# Designing an antibody Fv against an archaeal (2Fe-2S)-binding protein

The target is a (2Fe-2S)-binding protein from Archaea: MSDPDTYTLEFVEEGRTIDCAADEYVLDAALEADVEIPYSCLMGICTICSARVEGDIDQSEGAALTEPEIQRGYALTCIGYPRSDLRILTSEGP

The starting Fv, with its heavy and light chains each numbered sequentially: VH: EVQLVESGGGLVQPGGSLRLSCAASGLTLSSSSNRWVRQAPGKGLEWVSLITPTGVIVYADSVKGRFIISRHNSKNILYLQMNSLRAEDTAVYFCARESITGAIDVWGQGTAVTVSA VL: DIQLTQSPSFLSASVGDRVTITCRASQGIGEELAWYQQKPGRAPKLLIYAADNLESGVPSRFSGSGSGTVFTLTISSLQPEDFATYYCQQTLYSRGTFGQGTKLEIK

Predicted complex (target, then binder):
């Protein structure tokens, strides 16, 4: 049994569903699919790219969110890799 | 000392092609997002294209399918291949570097493109 | 795309005047707005980033304010070298739209 190479990202407010590889940032996949989501630094040191995310996301490269914020479901899309299908609410930041 | 220098502009007929180049010195293009921004004579600034540090590319709707942005990281050059040119593409084209705040903190001097029969 | 509307489109003022230019966004952009100055025949120059942060090397007579949908650029005491066109730009989304510009002429 192997892990899936690709997950489905649902951008709820934008009404879009796209594919994202497990080794691709969520923000990069969105921009490549012409889904506009907010960002600034692209380095995980600010929260402009944050969204509320349902599912498993690896944002271990980021530093801008507190552990309680991460546990509430917030994620930095600019440096986040999907680890499951994700449901993403881009208007909901911490 | 930090500098972006555009070249490759000129006069071209509708339907023609041009390739613009932007040579950077004193900064590394691949460490930031880079843009092409244009300005038609007597008009305002209009964004054209974006390339991010990871190589993600976005185009304005008015140029999508006709223009191709690319970056040669080791040469530190940004390119804009412009195909199927139209009169409304007539403009000065600026090469631009985005800071981490998203604002453009380095601009080239611009290169003029005129599309005319 | 986010629409940015500047007002006024044209402004004439005297040296020493206080000048205010407004940029209005069609939807909220937080504080993610930049201001640029462009003199005729020249490239734009960054003045203000993130709504109210003065870029290094820009004279302190320039200031910015605002958040959400309404932003202002203020020149506290207009100088002859401030004759230029001023643009706002939203920096929240990749499409980076610009306002239509405000042309400032010195009387």
């Amino acid at each position: 049994m192997s892990d899936p190479d690709t997950y489905t990202l649902e951008f709820v407010e934008e009404g879009r569903t796209i594919d994202c590889a497990a080794d691709e940032y969520v923000l990069d996949a969105a921009l490549e699919a012409d889904v506009e989501i907010p960002y600034s630094c692209l380095m995980g040191i600010c929260t402009i790219c944050s969204a509320r995310v349902e599912g498993d996301i690896d944002q271990s490269e980021g530093a801008a969110l507190t552990e309680p914020e991460i546990q509430r479901g917030y994620a930095l899309t600019c440096i986040g890799y999907p680890r499951s299908d994700l449901r993403i609410l881009t208007s909901e930041g911490p | 000392e930090v500098q972006l220098v555009e070249s490759g502009g000129g006069l071209v007929q509708p339907g023609g092609s041009l390739r613009l180049s932007c040579a950077a010195s004193g900064l590394t293009l691949s460490s930031s997002s880079n843009r092409w921004v244009r300005q038609a004579p007597g008009k305002g600034l209009e964004w054209v294209s974006l390339i991010t540090p990871t190589g993600v590319i976005v185009y304005a709707d008015s140029v999508k399918g006709r223009f191709i942005i690319s970056r040669h990281n080791s040469k530190n050059i940004l390119y804009l291949q412009m195909n199927s040119l139209r009169a409304e593409d007539t403009a000065v084209y600026f090469c631009a570097r985005e800071s981490i705040t998203g604002a453009i903190d380095v601009w080239g001097q611009g290169t003029a493109v005129t599309v005319s029969a | 795309d986010i629409q940015l509307t500047q007002s006024p489109s044209f402004l004439s003022a005297s040296v020493g005047d206080r000048v205010t230019i407004t940029c209005r966004a069609s939807q909220g952009i937080g504080e993610e707005l930049a201001w640029y100055q462009q003199k005729p025949g020249r490239a734009p120059k960054l003045l203000i980033y993130a709504a109210d942060n003065l870029e290094s090397g820009v004279p302190s007579r320039f200031s910015g304010s605002g958040s959400g949908t309404v932003f202002t650029l203020t020149i506290s005491s207009l100088q002859p070298e401030d004759f230029a066109t001023y643009y706002c730009q939203q920096t929240l989304y990749s499409r980076g739209t610009f306002g239509q510009g405000t042309k400032l002429e010195i009387k």

Every structure and binding outcome here comes from computational prediction rather than measurement.

## 1. Light Ser94

What happens when we mutate light serine 94 to tyrosine? The serine hydrogen-bonds to target Glu36 through both backbone and side chain, and rests against target Tyr39.

Predicted binding is impaired, so the starting design remains the parent sequence. The tyrosine reaches target Leu31 and Asp34, but the hydrogen bonds to Glu36 disappear, as does a salt bridge from heavy Lys64 to Asp34. Those losses probably outweigh the gains.

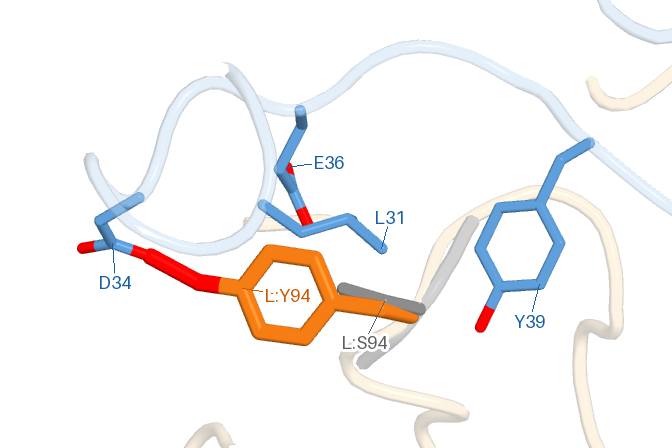
Light serine 94 (gray) to tyrosine (orange), with target Leu31, Asp34, Glu36 and Tyr39 in blue. Throughout, dashed lines are the polar contacts of just the one model drawn; the text follows the consensus of the predictions, so the two can differ.

## 2. Heavy Val56

Is heavy valine 56 to tyrosine bad news for binding? The valine nestles against Asp28, Leu31 and Glu32 on a target helix.

Yes, predicted binding suffers badly, and we keep valine. The variant has no reliably modelled position on the target, perhaps because the ring is too large to fit against the helix.

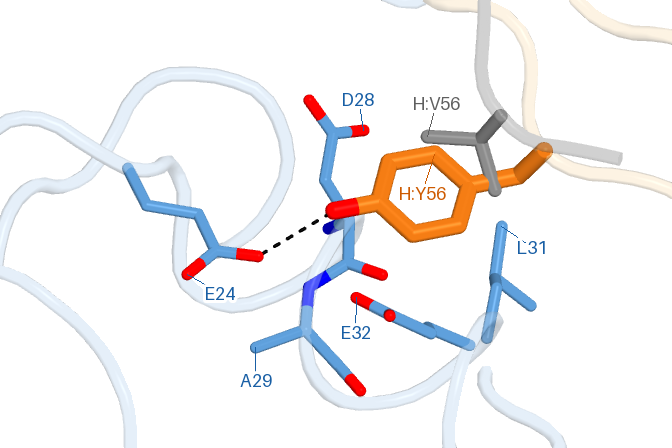
Heavy valine 56 to tyrosine, with target Asp28, Leu31 and Glu32.

## 3. Heavy Leu50 and light Leu92

Does pairing heavy leucine 50 to proline with light leucine 92 to valine make the complex less stable? Heavy Leu50 grazes target Tyr39, while light Leu92 lies against target Pro38 and shares a backbone hydrogen bond with Tyr39.

Yes, it is predicted to be far less stable, and both mutations are dropped. No dependable arrangement of the complex emerges. Proline may distort its strand, or valine may fit poorly, but we cannot separate the two.

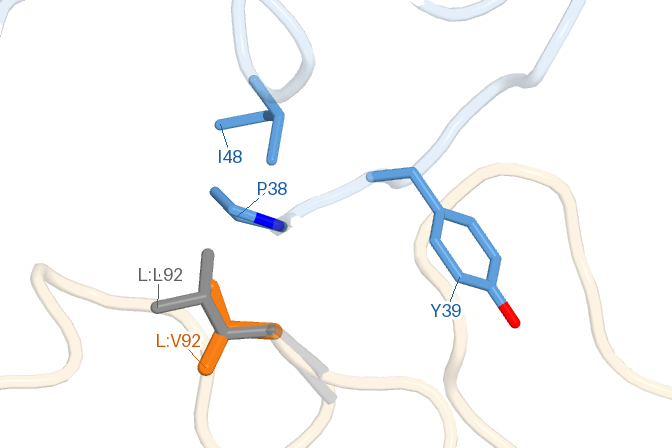
Light leucine 92 to valine, with target Pro38, Tyr39 and Ile48.

## 4. Heavy Ser99 and Gly102

How does binding respond to heavy serine 99 to alanine together with heavy glycine 102 to threonine? Both sit in CDR-H3, where the serine makes no lasting contact and the glycine just brushes target Ser40.

Predicted binding improves, and this variant becomes the parent sequence. The alanine makes no lasting contact either, but the threonine settles against target Tyr39 and Ser40, and heavy Ile100 meets target Met43. Added packing or a stiffer loop could be responsible, though neither mutation can take the credit alone.

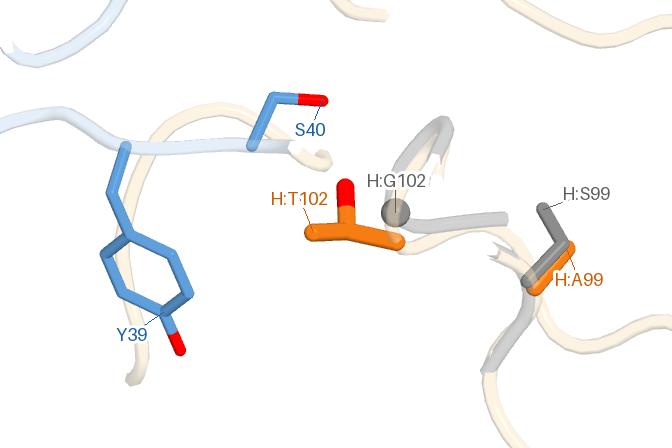
Heavy glycine 102 to threonine and serine 99 to alanine, with target Tyr39 and Ser40.

## 5. Light Arg95

Frankly, does light arginine 95 to leucine spell trouble? The arginine holds target Glu36 through a salt bridge, a backbone hydrogen bond and packing.

Yes, computed binding falls sharply, so arginine stays. Leucine still touches target Glu36 but loses both polar interactions, and heavy Ile100 parts from target Met43. A hydrocarbon side chain is probably a poor partner for this acidic patch.

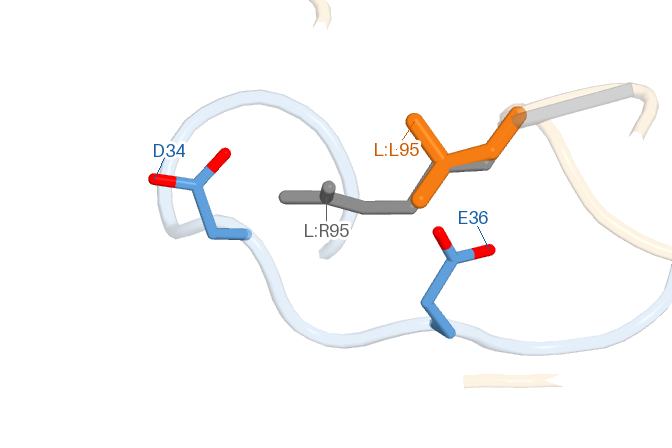
Light arginine 95 to leucine, with target Asp34 and Glu36.

## 6. Heavy Thr54 and Val56

Is the association weakened by heavy threonine 54 to asparagine plus heavy valine 56 to lysine? The threonine touches target Tyr25 and hydrogen-bonds to target Asp28, and the valine lies along the target helix.

Yes, the modelled association is much weaker, and the parent sequence stands. The variant cannot be placed on the target with any certainty. Lysine might seem suited to an acidic helix, but like tyrosine it may be too big here. The asparagine could also be at fault.

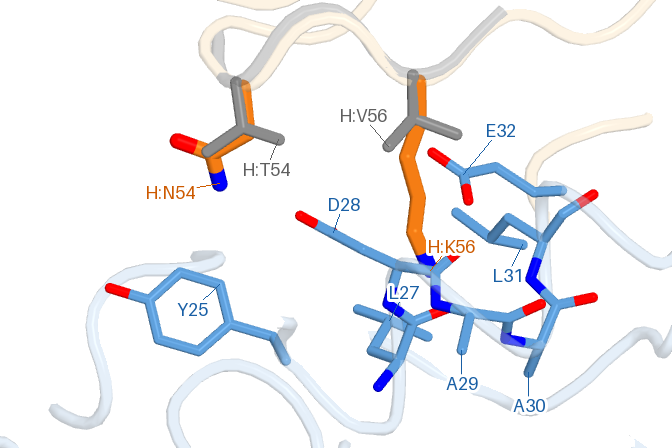
Heavy valine 56 to lysine and threonine 54 to asparagine, overlaid on the earlier design's pose, with target Tyr25, Asp28, Leu31 and Glu32.

## 7. Heavy Val58 and light Tyr93

What do you expect from heavy valine 58 to methionine with light tyrosine 93 to leucine? The valine has no consistent target partner, while the tyrosine spans target Glu36, Ile37 and Pro38.

Predicted binding is severely impaired, and neither mutation is kept. Methionine reaches target Leu31, and leucine touches the same residues as tyrosine did, so the contacts do not explain the drop.

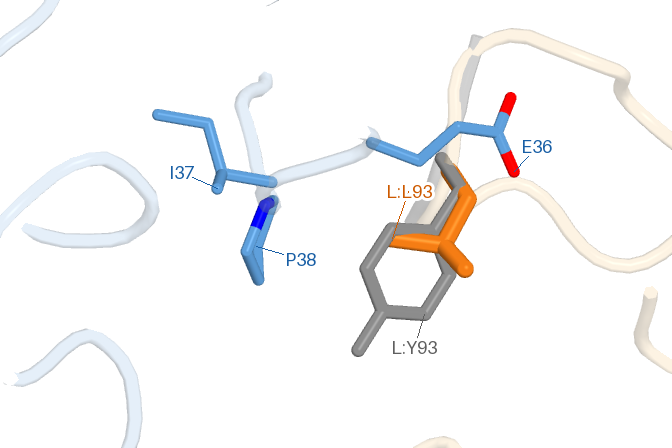
Light tyrosine 93 to leucine, with target Glu36, Ile37 and Pro38.

## 8. Light Glu32

Is light glutamate 32 to glutamine bad news? In the parent sequence, this CDR-L1 residue only skims target Ile48.

No, it is good news: predicted binding rises, and glutamine joins the parent sequence. It makes only faint contact with target Ser40 and Ile48, so packing explains little. The target is rich in acidic residues, and removing a negative charge plausibly eases repulsion.

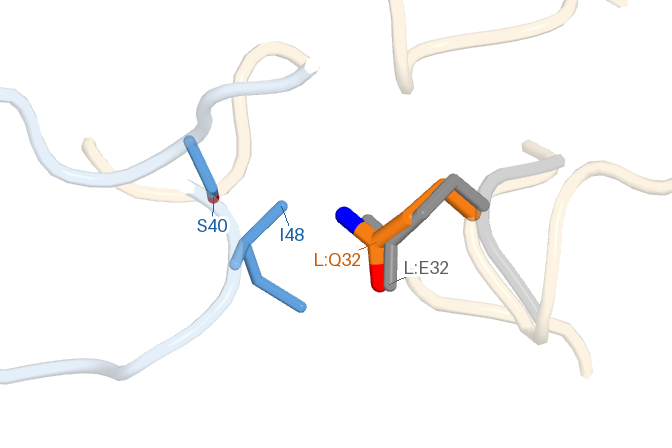
Light glutamate 32 to glutamine, with target Ser40 and Ile48.

## 9. Light Tyr93

Does light tyrosine 93 to phenylalanine destabilise the complex? The tyrosine lies across target Glu36, Ile37 and Pro38.

No, computed stability is about the same, and the parent sequence keeps tyrosine. Phenylalanine covers the same stretch, which suggests that the ring does the work and the hydroxyl adds little.

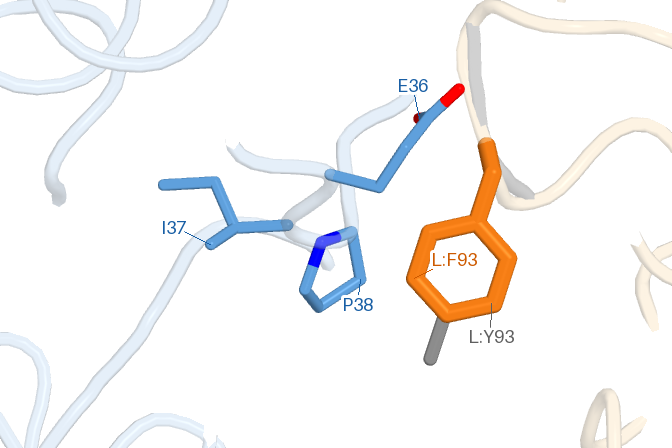
Light tyrosine 93 to phenylalanine, with target Glu36, Ile37 and Pro38.

## 10. Light Ser94

How would you characterise the effect of light serine 94 to histidine? Recall that the serine hydrogen-bonds to target Glu36 and touches target Tyr39.

Binding is predicted to weaken, so serine stays. Histidine adds contact with target Leu31 and a hydrogen bond to target Asp34, but gives up the bonds to Glu36. Heavy Asp61 also ends up near the like-charged Asp34. As with tyrosine, a larger residue seems to disrupt the serine's close fit.

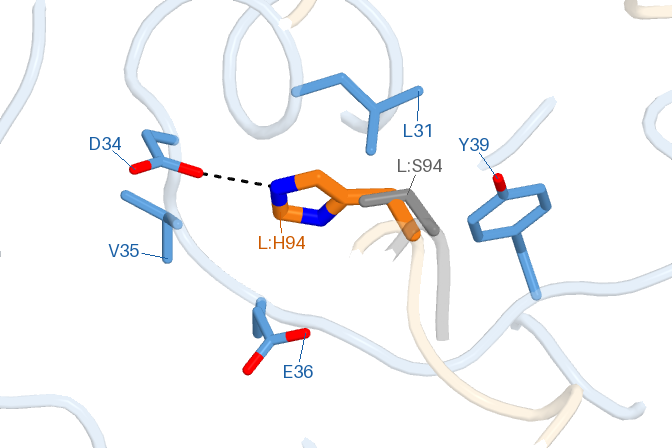
Light serine 94 to histidine, with target Leu31, Asp34, Glu36 and Tyr39.

## 11. Light Tyr93

Honestly, does light tyrosine 93 to asparagine hurt? A small amide replaces the ring that covers target Glu36, Ile37 and Pro38.

Yes, modelled binding suffers greatly, and the variant is set aside. Asparagine hydrogen-bonds to target Glu36 but no longer covers Ile37 or Pro38, and light Arg95 loses its backbone bond to Glu36. Since phenylalanine is tolerated, broad nonpolar contact is probably what matters here.

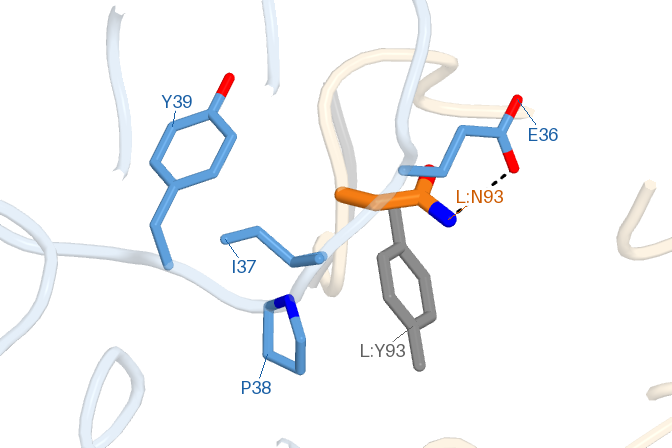
Light tyrosine 93 to asparagine, with target Glu36, Ile37, Pro38 and Tyr39.

## 12. Heavy Ser33 and Thr102

Do heavy serine 33 to histidine and heavy threonine 102 to isoleucine together loosen the association? The serine grazes target Leu42, and the threonine sits against target Tyr39 and Ser40.

Yes, it is predicted to be much less stable, and we keep neither. Histidine presses against target Leu42, isoleucine retains the threonine's partners, and heavy Glu98 gains a hydrogen bond to target Tyr39. However, heavy Pro53 leaves Leu42, and heavy Ile100 loses its backbone bond to target Ser40. Extra bulk at either site may displace useful neighbours.

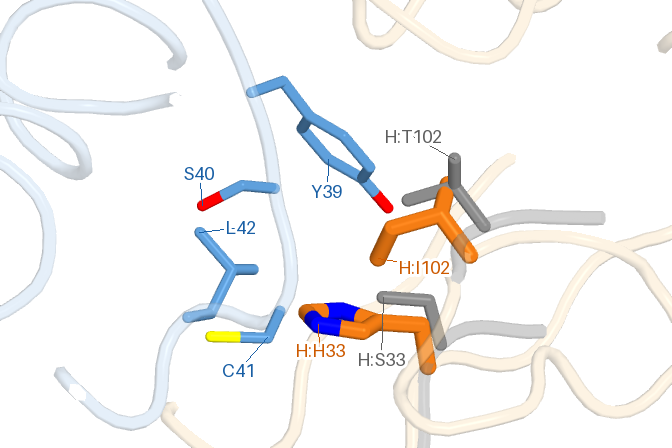
Heavy threonine 102 to isoleucine and serine 33 to histidine, with target Tyr39, Ser40, Cys41 and Leu42.

## 13. Light Gly30

What does light glycine 30 to arginine do to binding? The glycine, in CDR-L1, has no regular contact with the target.

Predicted binding improves, and arginine enters the parent sequence. It lies against target Pro38 and hydrogen-bonds to the backbone of target Ile48. Its length probably bridges a gap that glycine leaves open, and its charge may suit the acidic target.

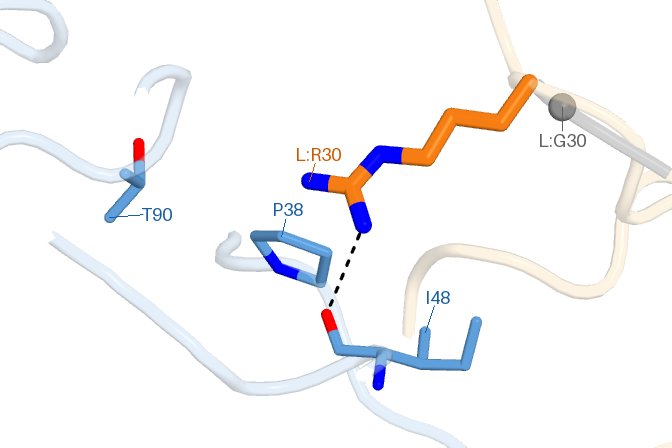
Light glycine 30 to arginine, with target Pro38, Ile48 and Thr90.

## 14. Light Leu92

Is light leucine 92 to tyrosine bad for binding? The leucine contacts target Pro38 and pairs its backbone with that of target Tyr39.

Yes, computed binding suffers, so leucine remains. Tyrosine still touches target Pro38, but the backbone bond is gone, and light Arg30 loses its hold on target Pro38 and Ile48. The ring may crowd the arginine out.

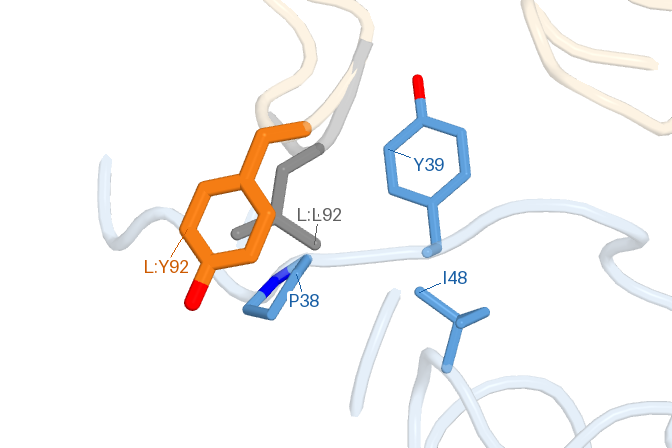
Light leucine 92 to tyrosine, with target Pro38, Tyr39 and Ile48.

## 15. Heavy Leu50

Does heavy leucine 50 to isoleucine make the association less stable? The leucine has only a glancing contact with target Tyr39.

No, predicted stability is about the same, and the parent sequence is retained. Isoleucine is just as peripheral. Heavy Ile100 gains contact with target Met43 and loses its backbone bond to target Cys41, changes that may cancel out.

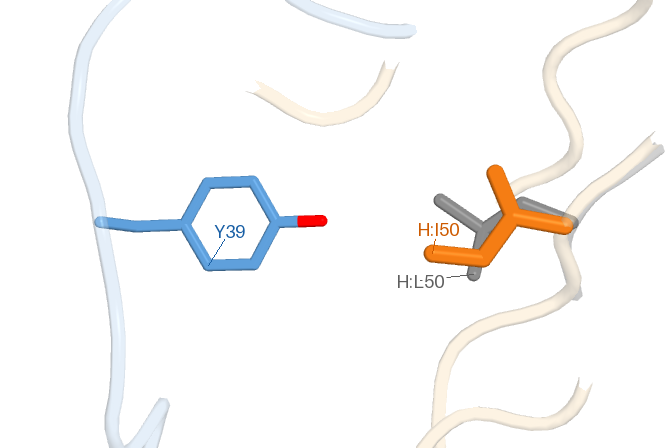
Heavy leucine 50 to isoleucine, with target Tyr39.

## 16. Heavy Thr102

What follows from mutating heavy threonine 102 to alanine? The threonine rests on target Tyr39 and Ser40.

Predicted binding is essentially unchanged, and threonine stays. Alanine hardly reaches target Ser40, but heavy Thr101 gains a backbone hydrogen bond to that residue, and light Gln32 closes on target Ile48. These contacts may compensate, or the threonine's packing may contribute little to the gain in variant 4.

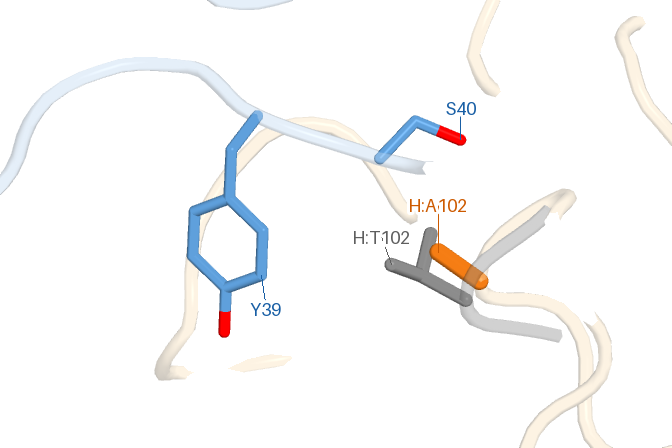
Heavy threonine 102 to alanine, with target Tyr39 and Ser40.

## What does this target want from a binder?

The best design is variant 13, which carries heavy serine 99 to alanine, heavy glycine 102 to threonine, light glutamate 32 to glutamine and light glycine 30 to arginine. It is predicted to bind far better than the starting design, with a confidently modelled interface.

Its sequence is: VH: EVQLVESGGGLVQPGGSLRLSCAASGLTLSSSSNRWVRQAPGKGLEWVSLITPTGVIVYADSVKGRFIISRHNSKNILYLQMNSLRAEDTAVYFCAREAITTAIDVWGQGTAVTVSA VL: DIQLTQSPSFLSASVGDRVTITCRASQGIREQLAWYQQKPGRAPKLLIYAADNLESGVPSRFSGSGSGTVFTLTISSLQPEDFATYYCQQTLYSRGTFGQGTKLEIK

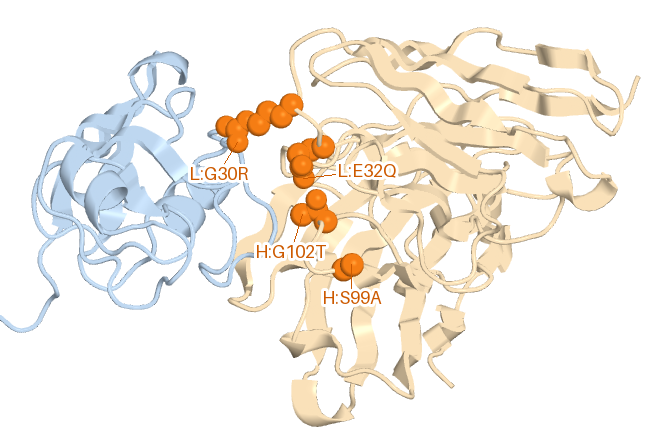
The whole final complex, with the target in pale blue, the binder in pale orange and the side chains that differ from the start as orange spheres.

The predictions favor a CDR-L3 that closely follows the target loop from Glu36 to Tyr39. That means leucine at light 92 with its backbone hydrogen bond intact, an aromatic ring at light 93, and a small serine bonding to target Glu36 at light 94. At light 95 they strongly prefer arginine to leucine, although its salt bridge is not a steady feature of the final model. Nearby, they favor a long, positive side chain at light 30 and a neutral amide over an acid at light 32.

On the heavy chain, they favor keeping compact Thr54 and Val56 against the target helix, Pro53 on target Leu42, and the Ile100 backbone bonded to target Ser40 and Cys41. Heavy 102 accepts threonine or alanine, and heavy 50 leucine or isoleucine.

The predictions argue against bulky rings at heavy 56, light 92 and light 94, and against a small polar residue at light 93. Above all, they favor adding contacts from unused positions while preserving the hydrogen bonds already made to the target loop.